# Mutating a minibinder against ribonuclease VapC

The target is ribonuclease VapC from Chloroflexota.

Target sequence: MPRAVLDTNVLVSALISPGGASARLLLELRAGAFELILSPLLLAELREVLGRDKFRRYVTEAEADAYVDLIRREGVVRADPPPSPEPMSVDPDDEYLIDLAREAGADALVTGDAHLLDLRAIIPVLTPADFLEVLADG

Starting binder sequence: GRFTDEEADEIMEEMEGFLILVRDRDGDAADAVEQALRDLREAFENTDDADEIEEIVRRLRSQYVDFLLNNLLRPR

The two are predicted to dock like this:
């Protein structure tokens, strides 16, 4: 069973955009097709992002809190590792995701972020659509 | 109106994605989404009232959130 870290924006997109690949990954998660790896930093970022005013037109605060709690229960929470002394990403805010995926032995870091996707020769970074295809082949 | 044809097509495709997610999981929800999609398509074709269209879209988005929280991600 593949093990994956989903970028915060993938988890946000799954909640607010039903037509996309991110929403379909929630179906695969519920079906047990992959193990979702989480961390306290990832969950805190998800909650912080969904708390922003611009999301009130999509979800209430109560619905956002419930979603974060359900994601936490469906995934496996790992401790955040210490920051790498040799960061790989041009965006330092993304580095904890790389560190988490490596320390947890994730088969994929799933994101739409071009900066992370540029690292795919070095770490297993996939778009949501590409990860869906991996799951369908398995 | 406040919606271009391209914006209308994008909204319709997004909500048809919701129908795909629910179709084989909850027949009553699928029927409600199909009806709302028909209403939305007719609204895009027959009204300049962007507030009416936005209300239909908001309601569909609310139904999707309810589906996720109560039917898809709820503990087994």
């Amino acid at each position: 069973m593949p093990r994956a870290v989903l970028d915060t924006n993938v988890l946000v997109s799954a909640l607010i955009s039903p037509g996309g690949a991110s929403a379909r990954l929630l179906l695969e998660l519920r079906a047990g097709a992959f193990e979702l790896i989480l961390s306290p930093l990832l969950l805190a970022e998800l909650r912080e992002v969904l708390g922003r005013d611009k999301f009130r037109r999509y979800v209430t605060e109560a619905e956002a809190d419930a979603y974060v709690d359900l994601i936490r229960r469906e995934g496996v929470v790992r401790a955040d590792p210490p920051p790498s002394p040799e960061p790989m990403s041009v965006d330092p805010d993304d580095e904890y995701l790389i560190d988490l995926a490596r320390e947890a032995g994730a088969d994929a870091l799933v994101t739409g972020d071009a900066h992370l996707l540029d690292l795919r020769a070095i770490i297993p970074v996939l778009t949501p659509a590409d990860f869906l295809e991996v799951l369908a082949d398995g | 109106g406040r919606f271009t044809d391209e914006e209308a097509d994008e909204i319709m495709e997004e909500m048809e994605g919701f129908l795909i997610l629910v179709r084989d999981r909850d027949g009553d929800a699928a029927d409600a989404v199909e009806q709302a999609l028909r209403d939305l398509r007719e609204a895009f074709e027959n009204t300049d009232d962007a507030d009416e269209i936005e209300e239909i879209v908001r309601r569909l988005r609310s139904q999707y959130v309810d589906f996720l929280l109560n039917n898809l991600l709820r503990p087994r």

All structures and binding outcomes here are computational predictions, and none was measured.

## 1. Binder positions 14, 15 and 18

The starting binder served as the first template, the design to beat. This trial changed glutamate 14 to tryptophan, methionine 15 to tyrosine and phenylalanine 18 to lysine. Glu14 and Phe18 had rested against target Pro18, which Met15 only grazed, and Glu14 had a backbone hydrogen bond with target Gly19.

Predicted affinity was far lower. No reliable binding arrangement emerged, so contacts could not explain the loss.

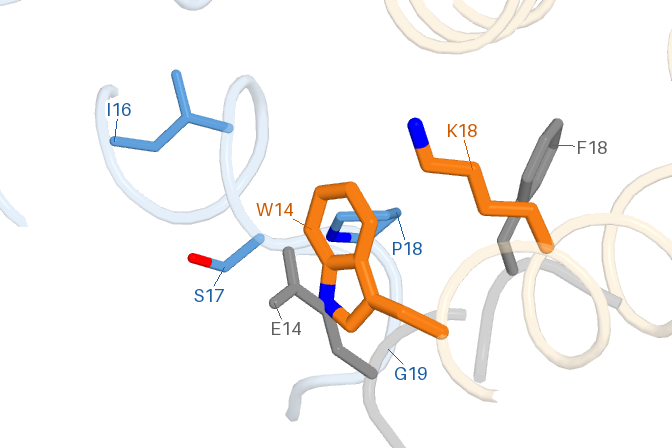
Glutamate 14 to tryptophan and phenylalanine 18 to lysine near target Ile16 through Gly19, with old side chains gray, new ones orange and target residues blue. Throughout, dashed lines are the polar contacts of just the one model drawn; only those that persist from model to model count as bonds in the text.

## 2. Binder position 64

The mutation was tyrosine 64 to histidine, in the third helix. The tyrosine had touched target Leu15 and Pro18 and hydrogen-bonded to the backbone of target Ala14.

The change was computed to be favorable and entered the template. His64 kept the Ala14 bond and Pro18 contact, and added a bond to the target's Leu15 backbone. A smaller polar ring may have suited these backbone groups better.

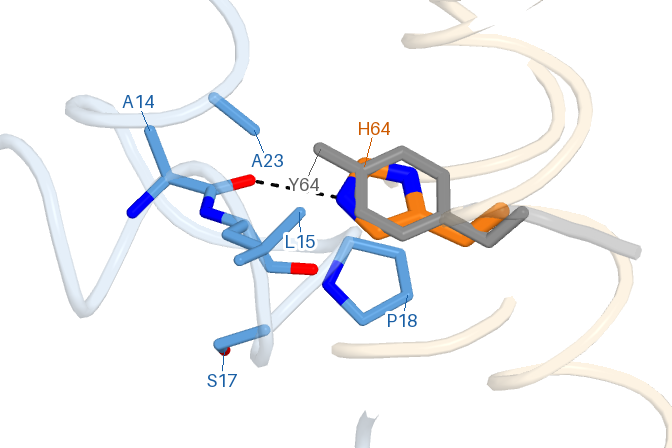
Tyrosine 64 to histidine, with target Ala14, Leu15 and Pro18.

## 3. Binder positions 72 and 73

This trial combined leucine 72 to tyrosine with leucine 73 to glutamine. Leu72 had lain against target Leu26, Leu27 and Arg30, and Leu73 against target Tyr67 and Leu70. Both had backbone hydrogen bonds to Arg30.

The pair was far inferior by the score. Tyr72 gained bonds to the target backbone but left Leu27, while Gln73 retained only Leu70. Polar groups may have been costly on this largely nonpolar surface.

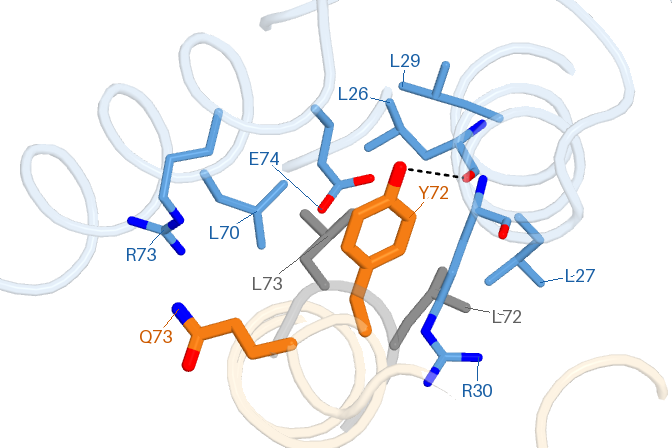
Leucine 72 to tyrosine and leucine 73 to glutamine, with target Leu26, Arg30, Leu70 and Glu74.

## 4. Binder positions 58 and 71

The mutations were arginine 58 to aspartate and asparagine 71 to glutamate. Neither original residue had a persistent target contact.

Predicted affinity was higher, and both joined the template. Glu71 reached target Leu27 and made a backbone hydrogen bond to target Arg30, while Asp58 still lacked a stable partner. Added negative charge may have suited the target's nearby arginines, though neither mutation was tested alone.

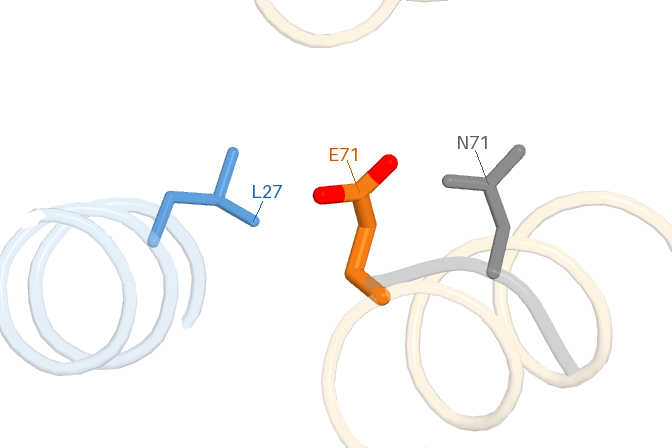
Asparagine 71 to glutamate, with target Leu27.

## 5. Binder position 67

The trial changed phenylalanine 67 to tryptophan at a contact with target Leu27.

This was expected to hurt binding. Trp67 still met Leu27, but binder Glu71 no longer did, suggesting that the larger ring crowded its neighbor.

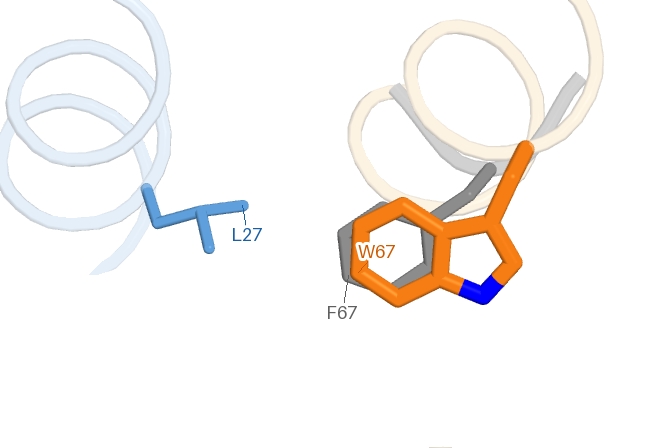
Phenylalanine 67 to tryptophan, with target Leu27.

## 6. Binder positions 64, 71 and 72

The mutations were histidine 64 to isoleucine, glutamate 71 to tyrosine and leucine 72 to methionine. His64 had engaged target Ala14 and Pro18, Glu71 target Leu27 and Arg30, and Leu72 target Arg30, Tyr67 and Leu70.

Together they were computed to be strongly unfavorable. Ile64 could not form the side-chain bond to Ala14. Tyr71 lost the backbone bond to Arg30, though Met72 made one. Losing the Ala14 bond and the acid at 71 may both have contributed.

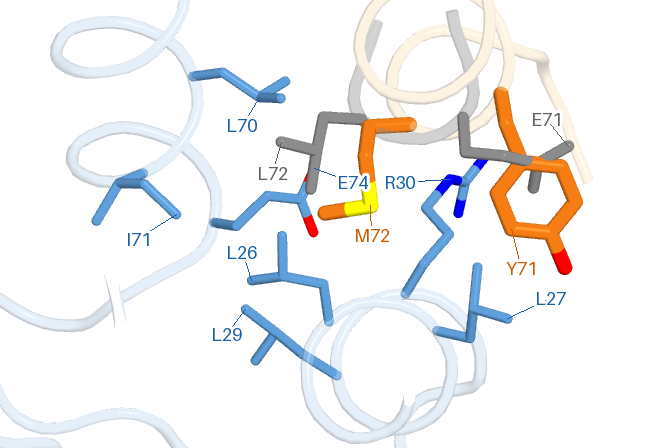
Leucine 72 to methionine and glutamate 71 to tyrosine, with target Leu26, Leu27, Arg30 and Leu70.

## 7. Binder positions 15 and 71

This trial paired methionine 15 to phenylalanine with glutamate 71 to histidine. Met15 had touched target Pro18, and Glu71 target Leu27 and Arg30.

Predicted affinity was much lower. Phe15 stayed on Pro18, but His71 had no lasting contact and binder Phe67 left Leu27. Thinner coverage there was a plausible cause.

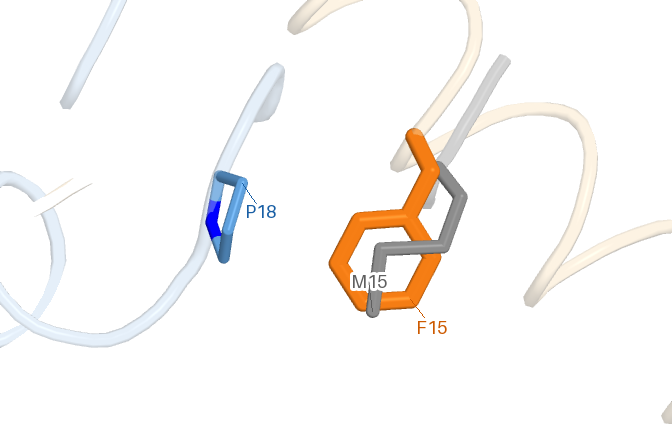
Methionine 15 to phenylalanine, with target Pro18.

## 8. Binder positions 15, 25 and 74

The trial changed methionine 15 to leucine, arginine 25 to glutamate and arginine 74 to serine. These residues had touched target Pro18, touched target Leu27 and made a backbone bond to target Arg30, respectively.

The combination was expected to hurt considerably. Leu15 and Ser74 preserved their contacts, but Glu25 only brushed Leu27. Binder Phe67 and Glu71 also withdrew from Leu27, and Glu71 lost its Arg30 bond. Binder Leu72 moved onto Leu27, apparently without compensating.

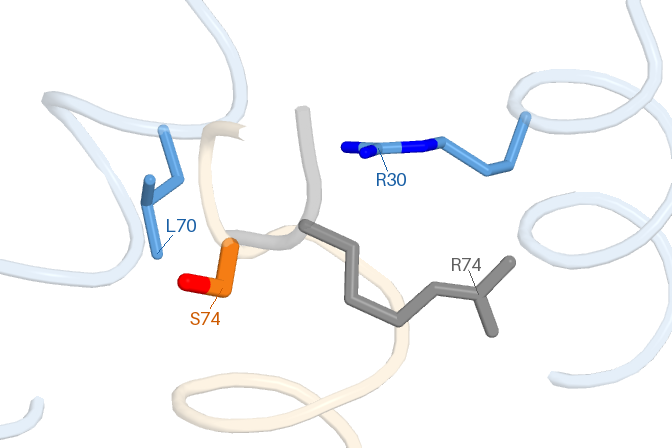
Arginine 74 to serine, with target Arg30 and Leu70.

## 9. Binder position 25

The mutation was arginine 25 to valine, at a loop residue that had leaned on target Leu27.

Predicted affinity was essentially unchanged, and the template stayed. Val25 scarcely reached Leu27, while binder Asp24 gained a salt bridge with target Arg24. Either the old contact mattered little or the bridge offset its loss.

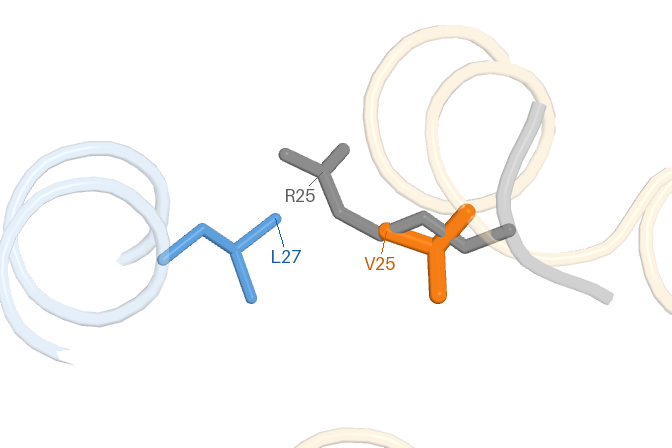
Arginine 25 to valine, with target Leu27.

## 10. Binder position 74

This trial tested arginine 74 to lysine. The arginine's backbone had hydrogen-bonded to target Arg30.

The mutation was computed to be neutral and was not kept. Lys74 preserved the bond, as Ser74 had, consistent with an interaction that needs no particular side chain.

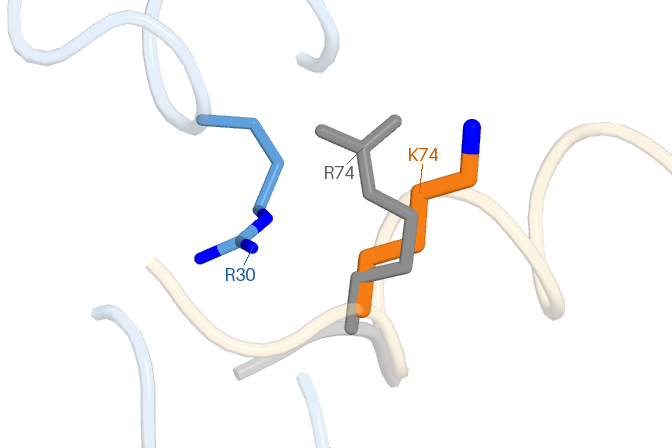
Arginine 74 to lysine, with target Arg30.

## 11. Binder positions 21 and 67

The mutations were leucine 21 to lysine and phenylalanine 67 to histidine. Leu21 had covered target Gly19, Arg24 and Leu27, and Phe67 had shared Leu27.

The design was markedly inferior by the score. Lys21 lost Gly19 and put positive charge beside target Arg24, while His67 hardly touched Leu27. Repulsion and weaker hydrophobic contact were both plausible causes.

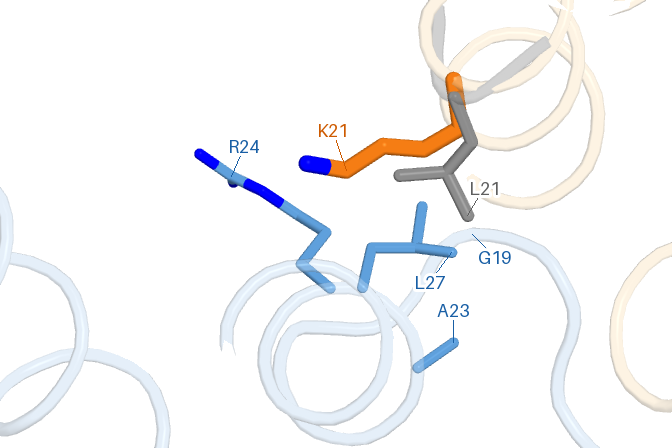
Leucine 21 to lysine, with target Gly19, Arg24 and Leu27.

## 12. Binder positions 64 and 68

The trial changed histidine 64 to tyrosine and leucine 68 to isoleucine. His64 had engaged target Ala14 and Pro18, and Leu68 target Leu15 and Leu26.

The result was about level by the score, leaving the template in place. Tyr64 kept the Ala14 bond and touched target Leu15 through Pro18, while Ile68 added target Tyr67. Binder Leu21 and Phe67 lost target Leu27, perhaps cancelling those gains.

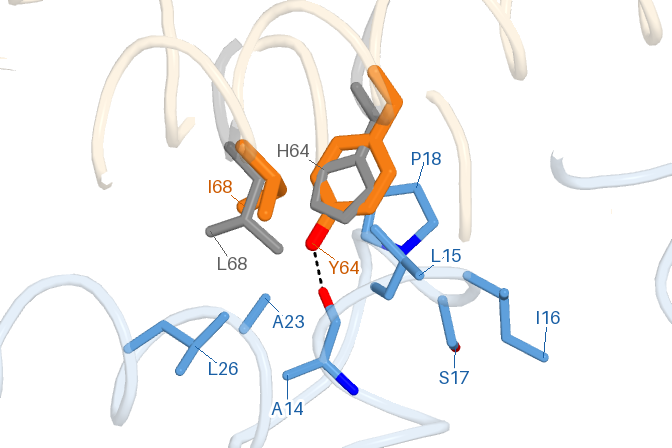
Histidine 64 to tyrosine and leucine 68 to isoleucine, with target Ala14 through Pro18 and Leu26.

## 13. Binder positions 21 and 25

This trial combined leucine 21 to aspartate with arginine 25 to methionine. Both residues had touched target Leu27, and Leu21 also target Gly19 and Arg24.

Predicted affinity was lower. Both replacements still reached Leu27, and Asp21 formed a salt bridge with target Arg24 but lost Gly19. The bridge may not have repaid the cost of placing a charge in a hydrophobic contact.

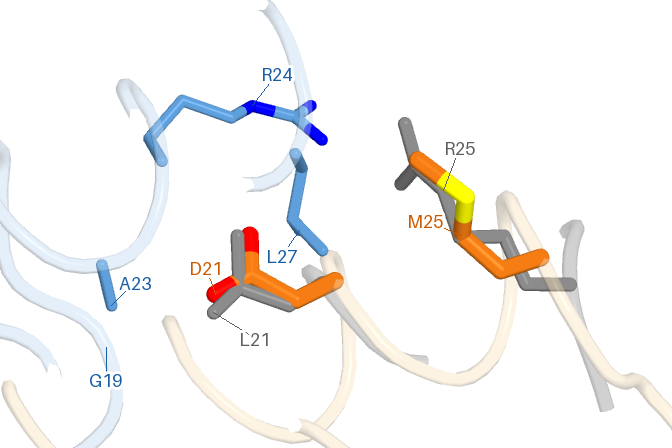
Leucine 21 to aspartate and arginine 25 to methionine, with target Gly19, Arg24 and Leu27.

## 14. Binder positions 14, 64 and 73

The mutations were glutamate 14 to leucine, histidine 64 to lysine and leucine 73 to alanine. Glu14 had hydrogen-bonded to target Ser17 and His64 to the target's Ala14 backbone, both touching Pro18. Leu73 had met target Leu70.

The set was computed to be highly unfavorable. Leu14 lost the Ser17 bond and only skimmed Pro18, Lys64 bonded to the Ala14 and Ser17 backbone, and Ala73 retained Leu70. The weakened contact at 14 or a partly buried charge at 64 could have been responsible.

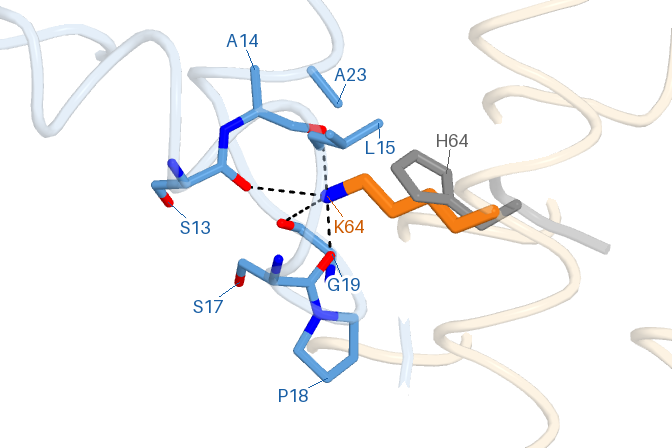
Histidine 64 to lysine, with target Ala14, Ser17 and Pro18.

## 15. Binder position 69

The mutation was leucine 69 to tyrosine, where the leucine had rested on target Glu63 and Tyr67.

The substitution was expected to hurt. Tyr69 bonded to the target's Glu63 backbone and reached Ala66 and Leu70, but left Tyr67. Binder Arg25, Val65 and Leu72 each lost a contact, suggesting that the ring displaced the binder.

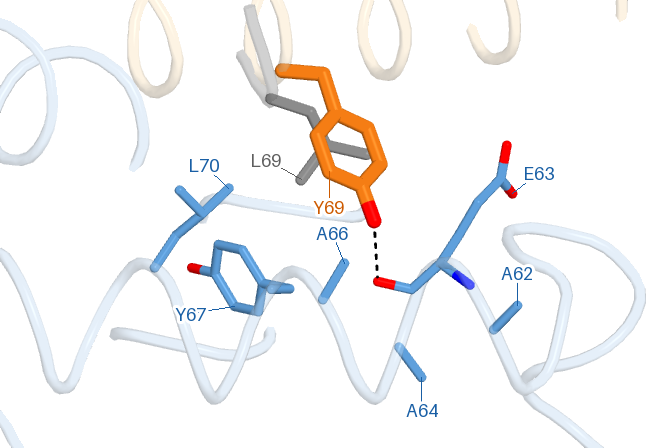
Leucine 69 to tyrosine, with target Glu63, Ala66, Tyr67 and Leu70.

## 16. Binder positions 17, 21 and 73

The trial changed glycine 17 to alanine, leucine 21 to methionine and leucine 73 to alanine. Gly17 had grazed target Gly19, Leu21 had covered target Gly19, Arg24 and Leu27, and Leu73 had touched target Leu70.

The trio was expected to help and entered the template. Ala17 settled against Gly19, Met21 added target Ala23, and Ala73 kept Leu70. Binder Leu72 regained target Leu26. A closer nonpolar fit was the likely benefit, perhaps aided by alanine's preference for helices, though no mutation was isolated.

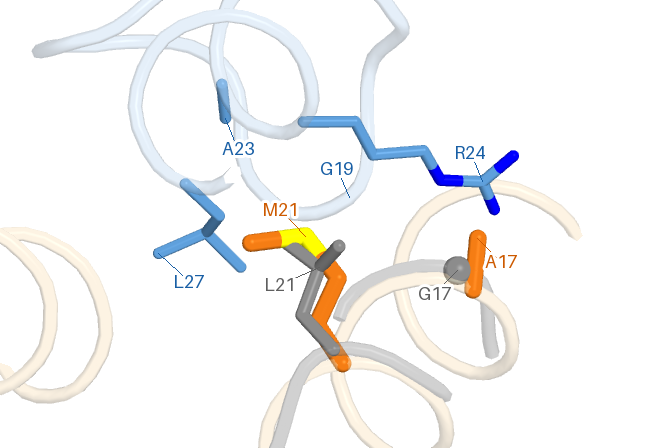
Leucine 21 to methionine and glycine 17 to alanine, with target Gly19, Ala23, Arg24 and Leu27.

## 17. Binder positions 64 and 76

This trial paired histidine 64 to valine with arginine 76 to phenylalanine. His64 had bonded to the target's Ala14 backbone and touched Ser17 and Pro18. Arg76 had formed a salt bridge with target Glu74, close to the like charge of target Arg30.

Predicted affinity was far lower. Val64 kept only Pro18, and Phe76 lay against Arg30 with no salt bridge. Losing either polar interaction could have explained the drop.

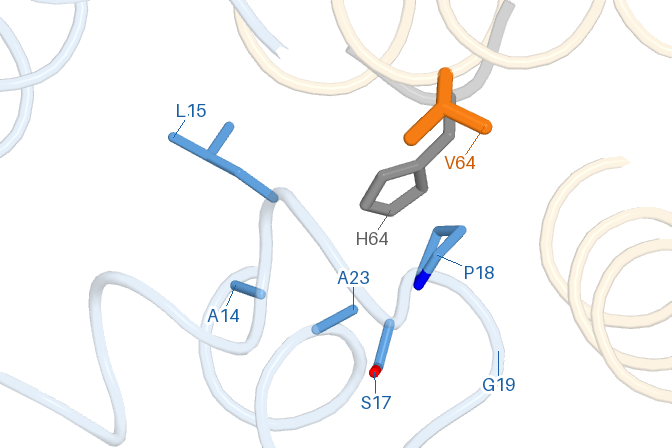
Histidine 64 to valine, with target Ala14, Ser17 and Pro18.

## 18. Binder positions 61, 68 and 74

The mutations were arginine 61 to isoleucine, leucine 68 to isoleucine and arginine 74 to lysine. Arg61 had touched target Pro18 and Tyr58 near target Arg57, Leu68 had met target Leu15 and Leu26, and Arg74 had a backbone bond to target Arg30.

The set was computed to be roughly neutral and was not adopted. Ile61 kept both contacts without the charge, and Lys74 kept its bond. Ile68 traded Leu26 for target Tyr67, and binder Leu72 also left Leu26, possibly offsetting any relief from repulsion.

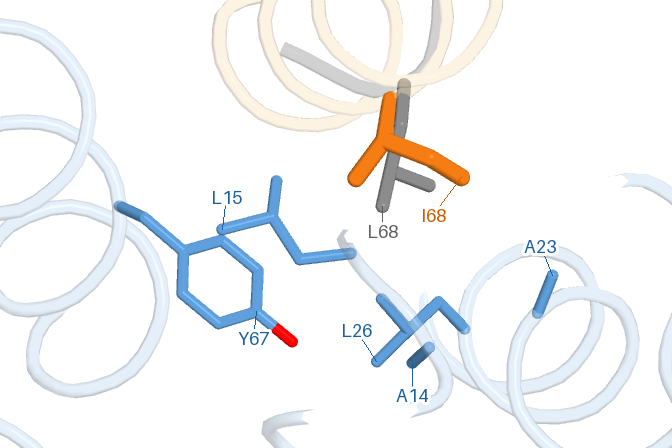
Leucine 68 to isoleucine, with target Leu15, Leu26 and Tyr67.

## The final design and what the target favors

The best design came from trial 16 and carried Ala17, Met21, Asp58, His64, Glu71 and Ala73. Its predicted affinity was far higher than the starting binder's, and its interface was modelled with confidence.

Final binder sequence: GRFTDEEADEIMEEMEAFLIMVRDRDGDAADAVEQALRDLREAFENTDDADEIEEIVDRLRSQHVDFLLNELARPR

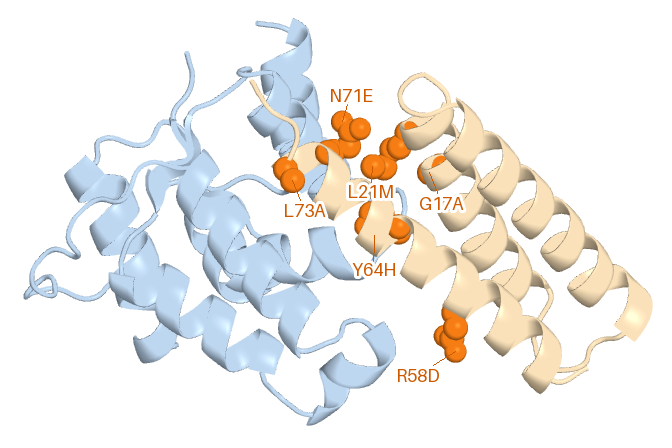
The final complex, with the target pale blue, the binder pale orange and side chains that differ from the start as orange spheres.

The predictions favored a nonpolar core, with binder Val65, Leu68, Leu69 and Leu72 spread across target Leu15, Leu26, Tyr67 and Leu70. Binder Met15 and Phe18 covered target Pro18, Ala17 fitted against Gly19, and Met21 and Phe67 shared Leu27.

Around that core, they favored a ring at binder position 64 that could hydrogen-bond to the target's Ala14 backbone, with histidine ahead of tyrosine when compared alone. They also favored Glu71 near target Arg30 together with Asp58, which formed a salt bridge with target Arg57 in the final model. Binder Arg76 paired with target Glu74. Valine at 25 and lysine at 74 were tolerated.

The clearest things to avoid were larger rings at binder positions 67 and 69, each predicted to hurt alone. Charge at 21, nonpolar or charged residues at 64, polar replacements at 72 and 73, and loss of Glu14 or Glu71 were also disfavored, though only in combinations. An added hydrogen bond or salt bridge did not reliably raise predicted affinity when nonpolar contacts were lost with it.